The binder covered a mostly helical surface of a VapC family toxin, from a type II toxin-antitoxin system of an unclassified Rhizobium. Nonpolar side chains lay there among polar and charged ones, with short loops at the margins.

Target sequence: MSVIIDTNVLVRAIVQDNAEEAERAMAVLAAHEVVIPNQTFCELIWVLGRVYKLSHGELIGVVSAWSDTEGVVVDTAAVAAGLAIMKRGGDFADGIVAFEGRRMGGSVLATFDRRAARILADEGNECILV

Starting nanobody: QVQLVESGGGSVQAGGSLRLSCAASGYISSDATFGWFRQAPGKEREGVAALKRRTGSTYYADSVKGRFTVSLDNAKNTVYLQMNSLKPEDTALYYCAASRRDPLHPFVRRNYDYWGQGTQVTVSA

Predicted complex (target, then binder):
């Protein structure tokens, strides 16, 4: 049985603040083939960074470990695009938005964020500043 | 109470080698992970290498892979970090850490319960 994993299950397993919840979360992750959608990754990174104060390097490491784990199904190309943006100091979610938008037929990302646009452009994503 | 004491730091020219030691005292679970972290001035503490006690599995940051080796001497309760081909960017205060439980991600700092005071490594060009 393949199990789709939500953000909180991953948060409990990674942060391990509550031993009982961490054990239950890890048991689910160990017992099944696991599917992690792009939205779950985006939410996870936001929570770990903003709420639990993981560093940018720690966040890259967490996403990379999940995408490299046998028995874990991810959108490999999208995750790679998100990681590429992070490695330039950008936000994982911006890479996912650009990738998914292109997959749907979009060609240029409209954004208010000058810094995000620069980082995205450096990875080959055309942007327009609004 | 658990105490971790690092030693073996010092100054070395680029390309050189150093071996760090971390002597552990007190009870540490067989499920523990030992981690080496480092912190350069003005930067966040980052994971460098880790070793799971029960399995012997090792993990390395990409920046040190192939150059650094973590090992454990169970008889001496001592964790080592052999650092070869050192570069100026390896300059940092190096910390030994140990967990009570097997962490899911060995480089997430908050999962380590015990920390040493650190030993300085300086690599000159």
């Amino acid at each position: 049985m393949s199990v789709i994993i939500d953000t909180n299950v991953l948060v409990r397993a990674i942060v391990q603040d509550n031993a009982e919840e961490a054990e239950r979360a890890m048991a689910v992750l160990a017992a099944h083939e696991v599917v992690i959608p792009n939205q779950t990754f985006c939410e996870l990174i936001w929570v770990l960074g903003r709420v639990y104060k993981l560093s940018h390097g720690e966040l890259i490491g967490v996403v990379s470990a999940w995408s490299d784990t046998e028995g874990v199904v991810v959108d490999t190309a999208a995750v790679a695009a998100g990681l590429a943006i992070m490695k330039r100091g950008g936000d994982f979610a911006d890479g996912i938005v650009a990738f998914e938008g292109r997959r749907m037929g979009g060609s240029v990302l409209a954004t208010f964020d000058r810094r995000a646009a620069r980082i995205l452009a450096d990875e080959g994503n055309e942007c327009i500043l609004v | 109470q658990v105490q971790l004491v690092e030693s073996g730091g010092g100054s070395v020219q680029a390309g050189g080698s150093l071996r760090l030691s971390c002597a552990a005292s007190g009870y540490i679970s067989s499920d523990a992970t030992f981690g080496w972290f480092r912190q350069a001035p003005g930067k966040e503490r980052e994971g460098v290498a880790a070793l799971k006690r029960r399995t012997g599995s090792t993990y390395y940051a990409d920046s040190v892979k192939g150059r650094f080796t973590v090992s454990l001497d169970n008889a001496k309760n001592t964790v080592y970090l052999q650092m070869n081909s050192l570069k100026p960017e390896d300059t940092a205060l190096y910390y030994c850490a140990a967990s009570r439980r097997d962490p899911l991600h060995p480089f997430v700092r908050r999962n380590y319960d015990y920390w040493g005071q650190g030993t300085q490594v300086t690599v000159s060009a």

Every structure and outcome here was computed, and no binding was tested in the laboratory. Numbering runs sequentially along each chain and follows no antibody scheme.

The nanobody made nearly all its contacts through CDR3, its third hypervariable loop, where all the substitutions lay. Throughout, substituted residues are the binder's, and the partners they touched are the target's. Each candidate was built from and compared with the parent sequence, the best design up to that point.

The first candidate changed Arg101 to His, Asp102 to Tyr and Val108 to Arg. Arg101 had grazed Gln16 and Ala19, Asp102 had grazed Gln16, and Val108 had packed against Leu54. It ranked far worse, and the model could not place it reliably. A charge beside nonpolar Leu54 was one possible cause.

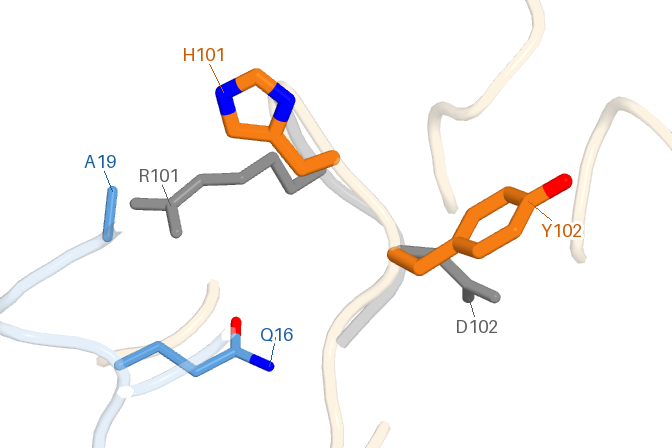
Asp102 to Tyr and Arg101 to His near Gln16 and Ala19, overlaid on the parent's pose, with old side chains gray, new ones orange and target residues blue. These views use one predicted model apiece and draw its polar contacts as dashes; a bond that most other predictions lack is treated as absent in the text.

Next came His105 to Glu with Arg110 to Tyr. His105 had rested against Ile14, Val62 and Trp66, hydrogen-bonding to the last, while Arg110 had leaned on Val15. Predicted affinity decreased sharply, and no dependable binding mode emerged. A carboxylate is costly to bury among greasy side chains, although Tyr110 may have shared the blame.

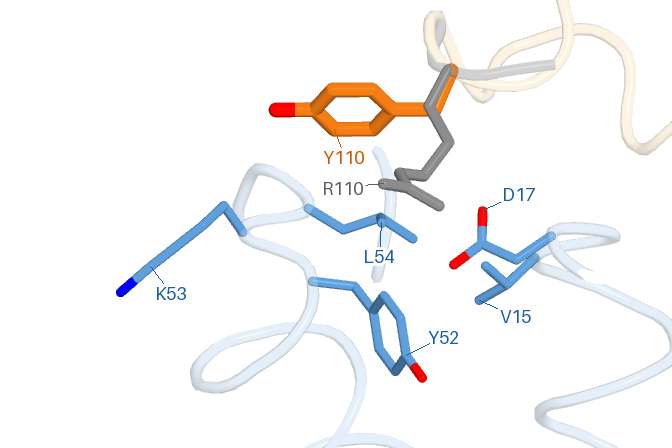
Arg110 to Tyr, overlaid on the parent's pose, near Val15, Asp17 and Tyr52.

Another candidate paired His105 to Phe, at the same nonpolar patch, with Asn111 to Tyr. Asn111 had hydrogen-bonded to the backbone of Ile14. The pair was predicted to be deleterious. The pose was uncertain, but a large ring would probably struggle to reproduce the bond of a short amide.

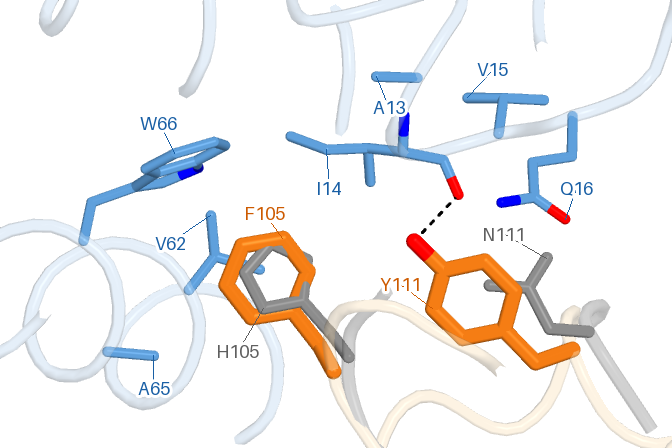
His105 to Phe and Asn111 to Tyr, with Ile14, Val62 and Trp66.

Val108 to Ala, Arg110 to Trp and Asn111 to Lys altered the residues touching Leu54, Val15 and the Ile14 backbone, respectively. This was expected to be a much weaker binder. With three contacts disturbed and no trustworthy complex to inspect, the cause could not be singled out.

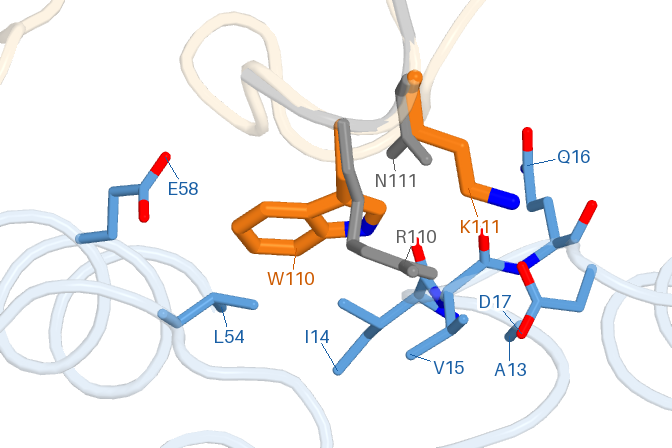
Arg110 to Trp and Asn111 to Lys, overlaid on the parent's pose, near Ile14, Val15 and Asp17.

The following candidate combined Arg101 to Gln, Leu104 to Phe and Asn111 to Ser. Leu104 had packed against Ala13 and Trp66, Arg101 had skimmed Gln16 and Ala19, and Asn111 had held the Ile14 backbone. It ranked far worse, with its placement unresolved. Serine may have been too short to reach that backbone, which would mask any merit in the phenylalanine.

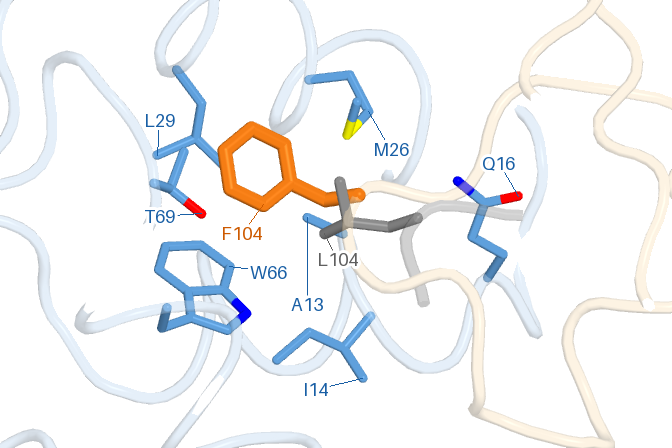
Leu104 to Phe, with Ala13, Met26, Leu29 and Trp66.

His105 to Ile, made alone, replaced the ring that touched Ile14 and Val62 and hydrogen-bonded to Trp66. Predicted affinity increased, and this became the parent sequence. Isoleucine gave up the hydrogen bond but packed against all three residues and also Ala65, suggesting that nonpolar fit mattered more here. Elsewhere, the binder's Asp102 gained a backbone hydrogen bond to Gln16, its Asp62 formed a salt bridge with the target's Lys87, and its framework Glu44 lost contact with the target's Ser55.

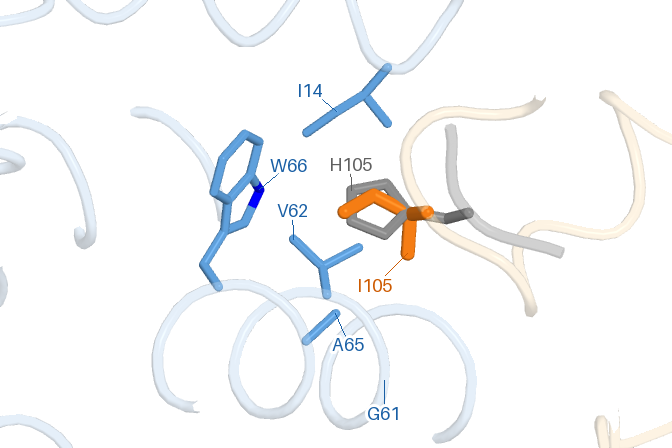
His105 to Ile, with Ile14, Val62, Ala65 and Trp66.

Arg101 to Met and Asp102 to Glu followed. Arg101 now only brushed Ala19, and Asp102 had its backbone bond to Gln16. The candidate ranked better, and both substitutions were carried forward. Met101 lay against Gln16, Ala19, Ala22 and Glu23, while Glu102 kept the backbone bond; the salt bridge to Lys87 disappeared. A flexible, uncharged chain plausibly settled more easily on this alanine-bearing helix, though the pair did not separate the two effects.

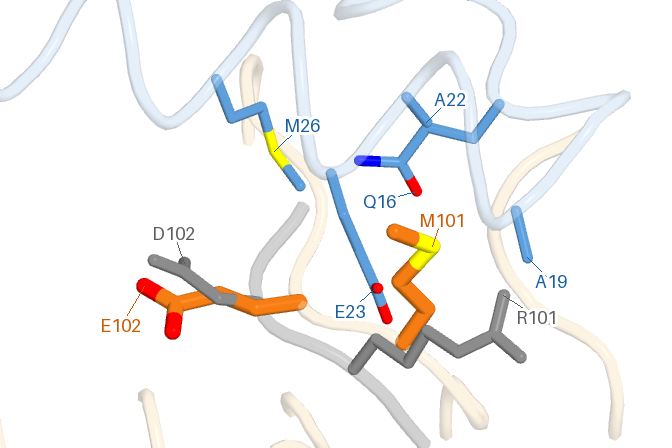
Arg101 to Met and Asp102 to Glu, with Gln16, Ala19, Ala22 and Glu23.

The next candidate carried Ile105 to Asn, Val108 to Met and Arg109 to Leu. Ile105 had filled the patch around Trp66, and Val108 had touched Leu54. Arg109 had engaged Glu58 through packing, a salt bridge and a backbone hydrogen bond. The set was predicted to be strongly deleterious and yielded no credible pose. A polar amide in the nonpolar patch was a reasonable suspect.

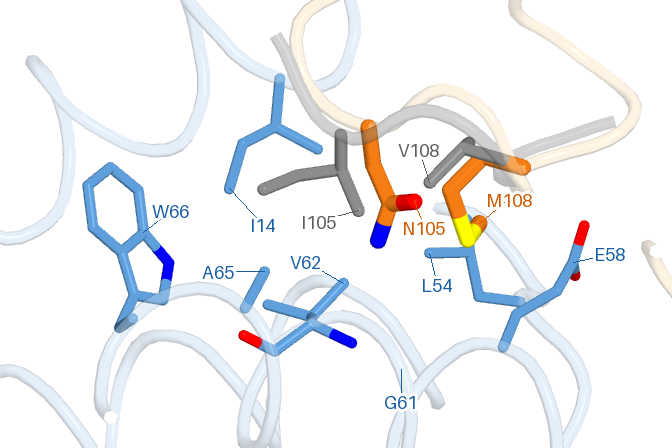
Ile105 to Asn and Val108 to Met, overlaid on the parent's pose, near Ile14, Leu54 and Trp66.

Met101 to Arg, by itself, exchanged the side chain that spanned Gln16, Ala19, Ala22 and Glu23. Predicted affinity fell steeply. Arginine packed only against Ala19 and formed no salt bridge with Glu23. This isolated methionine's advantage over arginine, probably a matter of closer packing with no charge to desolvate.

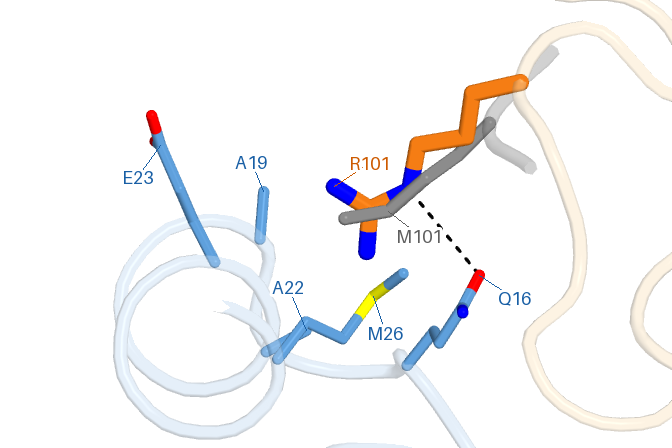
Met101 to Arg, with Gln16, Ala19, Ala22 and Glu23.

Arg109 to Tyr was another single substitution, at the residue salt-bridged to Glu58. The result was expected to be a weaker binder. Tyrosine kept the packing and backbone hydrogen bond but lost the charge pairing, apparently with nothing to compensate.

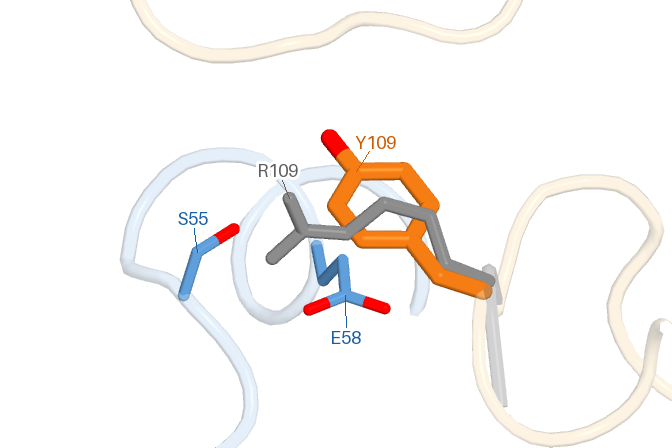
Arg109 to Tyr, with Ser55 and Glu58.

Leu104 to Tyr, Val108 to Ile and Arg109 to Leu were then made together. The old residues had touched Ala13 and Trp66, Leu54, and Glu58, respectively. Together they were predicted to be beneficial, giving a new parent sequence. Tyr104 kept leucine's partners and added Ile14, Met26 and Leu29, while Ile108 reached Glu58 as well as Leu54. Leu109 retained the packing and backbone bond to Glu58, and Met101 lost touch with Ala22 and Glu23. Broader nonpolar packing may have outweighed the missing salt bridge, but no one substitution could claim the gain.

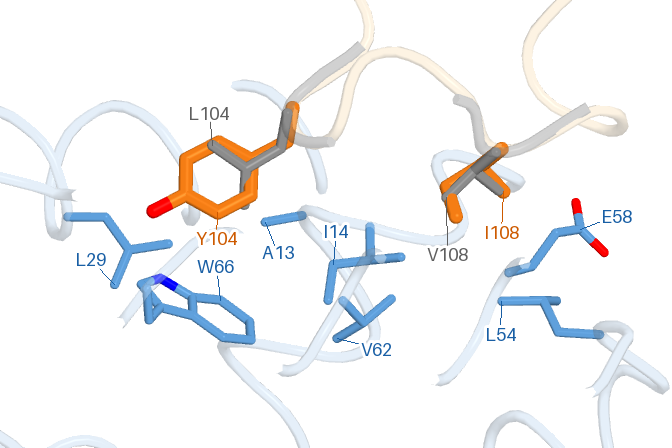
Leu104 to Tyr and Val108 to Ile, with Ala13, Leu29, Leu54, Glu58 and Trp66.

Met101 to Arg, Glu102 to Gln and Tyr104 to Leu came next. Met101 had packed on Gln16 and Ala19, Glu102 had its backbone bond to Gln16, and Tyr104 had lain in the hydrophobic cluster around Met26. The candidate ranked worse. Arg101 touched Ala19 and hydrogen-bonded to the Gln16 backbone, and Gln102 preserved its bond, but Leu104 reached only Ala13 and Trp66. The smaller side chain likely underfilled the site, and arginine had already proved costly at 101.

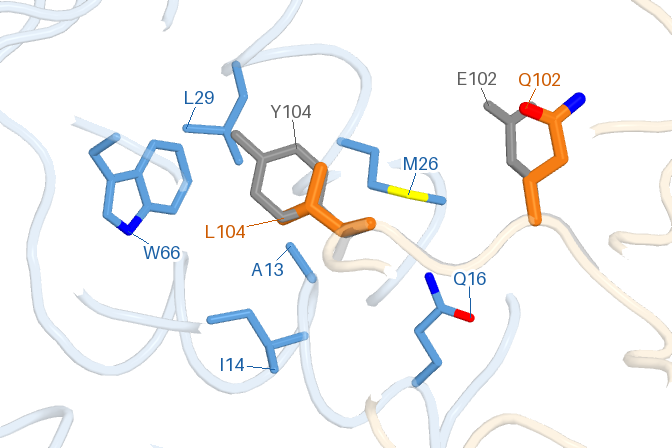
Tyr104 to Leu and Glu102 to Gln, with Ala13, Gln16, Met26, Leu29 and Trp66.

Tyr104 to Ser and Asn111 to Ala shortened the residues that met the hydrophobic cluster and the Ile14 backbone. Predicted affinity decreased greatly, and the model gave no reliable complex. Serine could hardly fill the ring's space, and alanine has no side-chain group for hydrogen bonding.

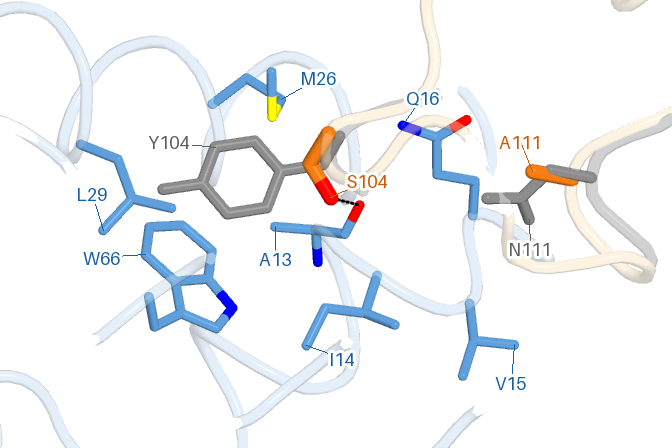
Tyr104 to Ser and Asn111 to Ala, with Ile14, Met26, Leu29 and Trp66.

Tyr104 to Lys and Asn111 to Met addressed those same contacts, alongside Phe107 to Met, whose ring had only skimmed Glu58. A much weaker binder was expected, and its position remained in doubt. Lysine would bring a charge into the cluster, while methionine would probably forfeit the bond to Ile14.

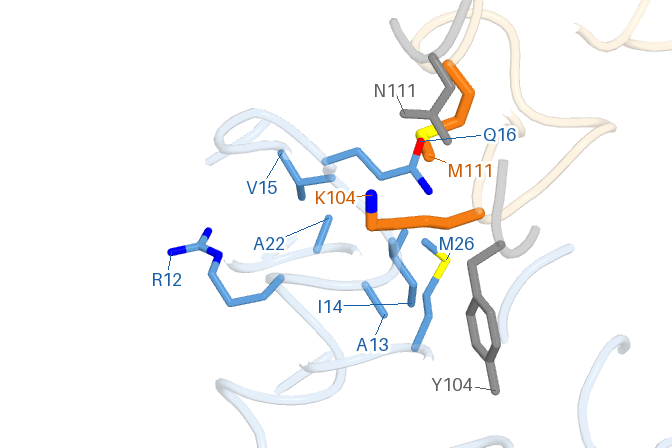
Tyr104 to Lys and Asn111 to Met, overlaid on the parent's pose, near Ala13, Ile14 and Met26.

Met101 to Trp was combined with Ile108 to Thr, replacing the residues on Gln16 and Ala19 and on Leu54 and Glu58. The combination was predicted to be highly deleterious, with no convincing pose. The rigid indole may have crowded the helix, or threonine may have been too small and polar for Leu54.

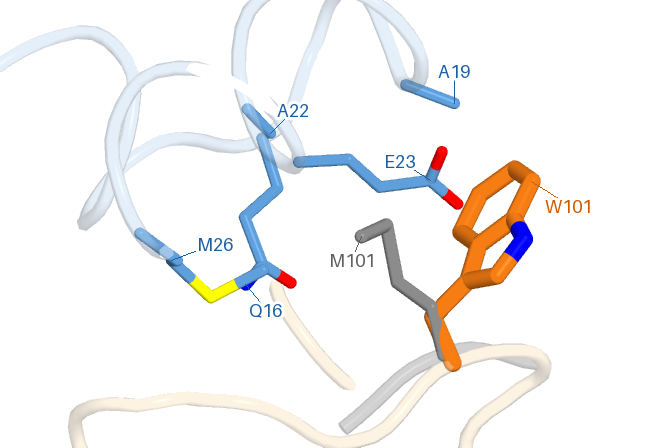
Met101 to Trp, overlaid on the parent's pose, near Gln16, Ala19 and Ala22.

A further candidate made Met101 to Arg, Pro103 to Leu and Ile105 to Phe. Met101 had packed on Gln16 and Ala19, Pro103 had grazed Gln16, and Ile105 in this parent packed only against Ile14. It ranked far worse. Arg101 kept just Ala19 and Leu103 still grazed Gln16, yet Phe105 reached Ile14, Val62, Ala65 and Trp66. The binder's Tyr104 gained a backbone hydrogen bond to Gln16, its Arg110 bonded to the Tyr52 backbone, and its Ile108 lost Glu58. These contacts did not explain so large a drop; the arginine, or a loop loosened by losing proline, may have contributed.

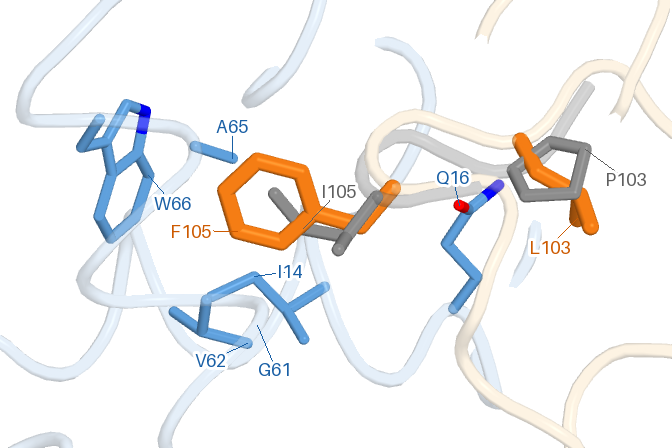
Ile105 to Phe and Pro103 to Leu, with Ile14, Gln16, Val62 and Trp66.

The best design overall therefore carried Met101, Glu102, Tyr104, Ile105, Ile108 and Leu109. It ranked far better than the starting nanobody, and its interface was predicted with confidence.

Final sequence: QVQLVESGGGSVQAGGSLRLSCAASGYISSDATFGWFRQAPGKEREGVAALKRRTGSTYYADSVKGRFTVSLDNAKNTVYLQMNSLKPEDTALYYCAASRMEPYIPFILRNYDYWGQGTQVTVSA

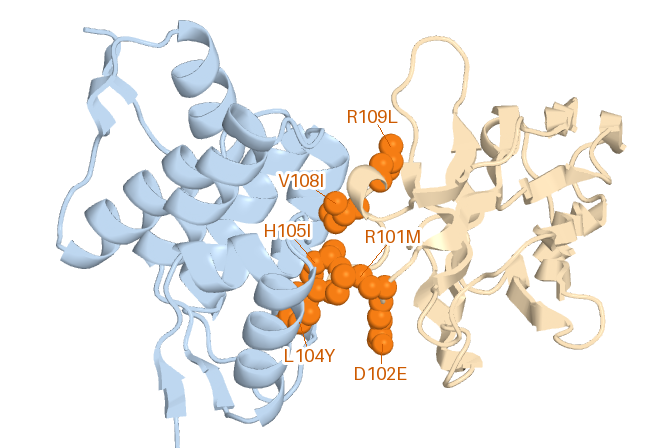
The whole final complex, with the target pale blue, the binder pale orange and side chains that differ from the start as orange spheres.

On this target, the predictions favored a largely nonpolar CDR3 face held by hydrogen bonds involving the backbone. Single substitutions supported methionine over arginine at binder position 101, against Gln16 and Ala19, and isoleucine over histidine at 105, beside Ile14. Combined substitutions pointed to a large aromatic at 104, reaching Met26, Leu29 and Trp66, and a branched hydrophobic residue at 108, on Leu54. Positions 102 and 109 supplied backbone bonds to Gln16 and Glu58 with several different side chains, and the salt bridge at 109 appeared useful but dispensable.

The predictions also favored keeping Arg110 on Val15 and Asn111 on the Ile14 backbone, since every candidate that replaced either ranked worse, although neither was changed alone. With the same caution about combined changes, they argued against charged or small polar side chains at 104, 105 and 108.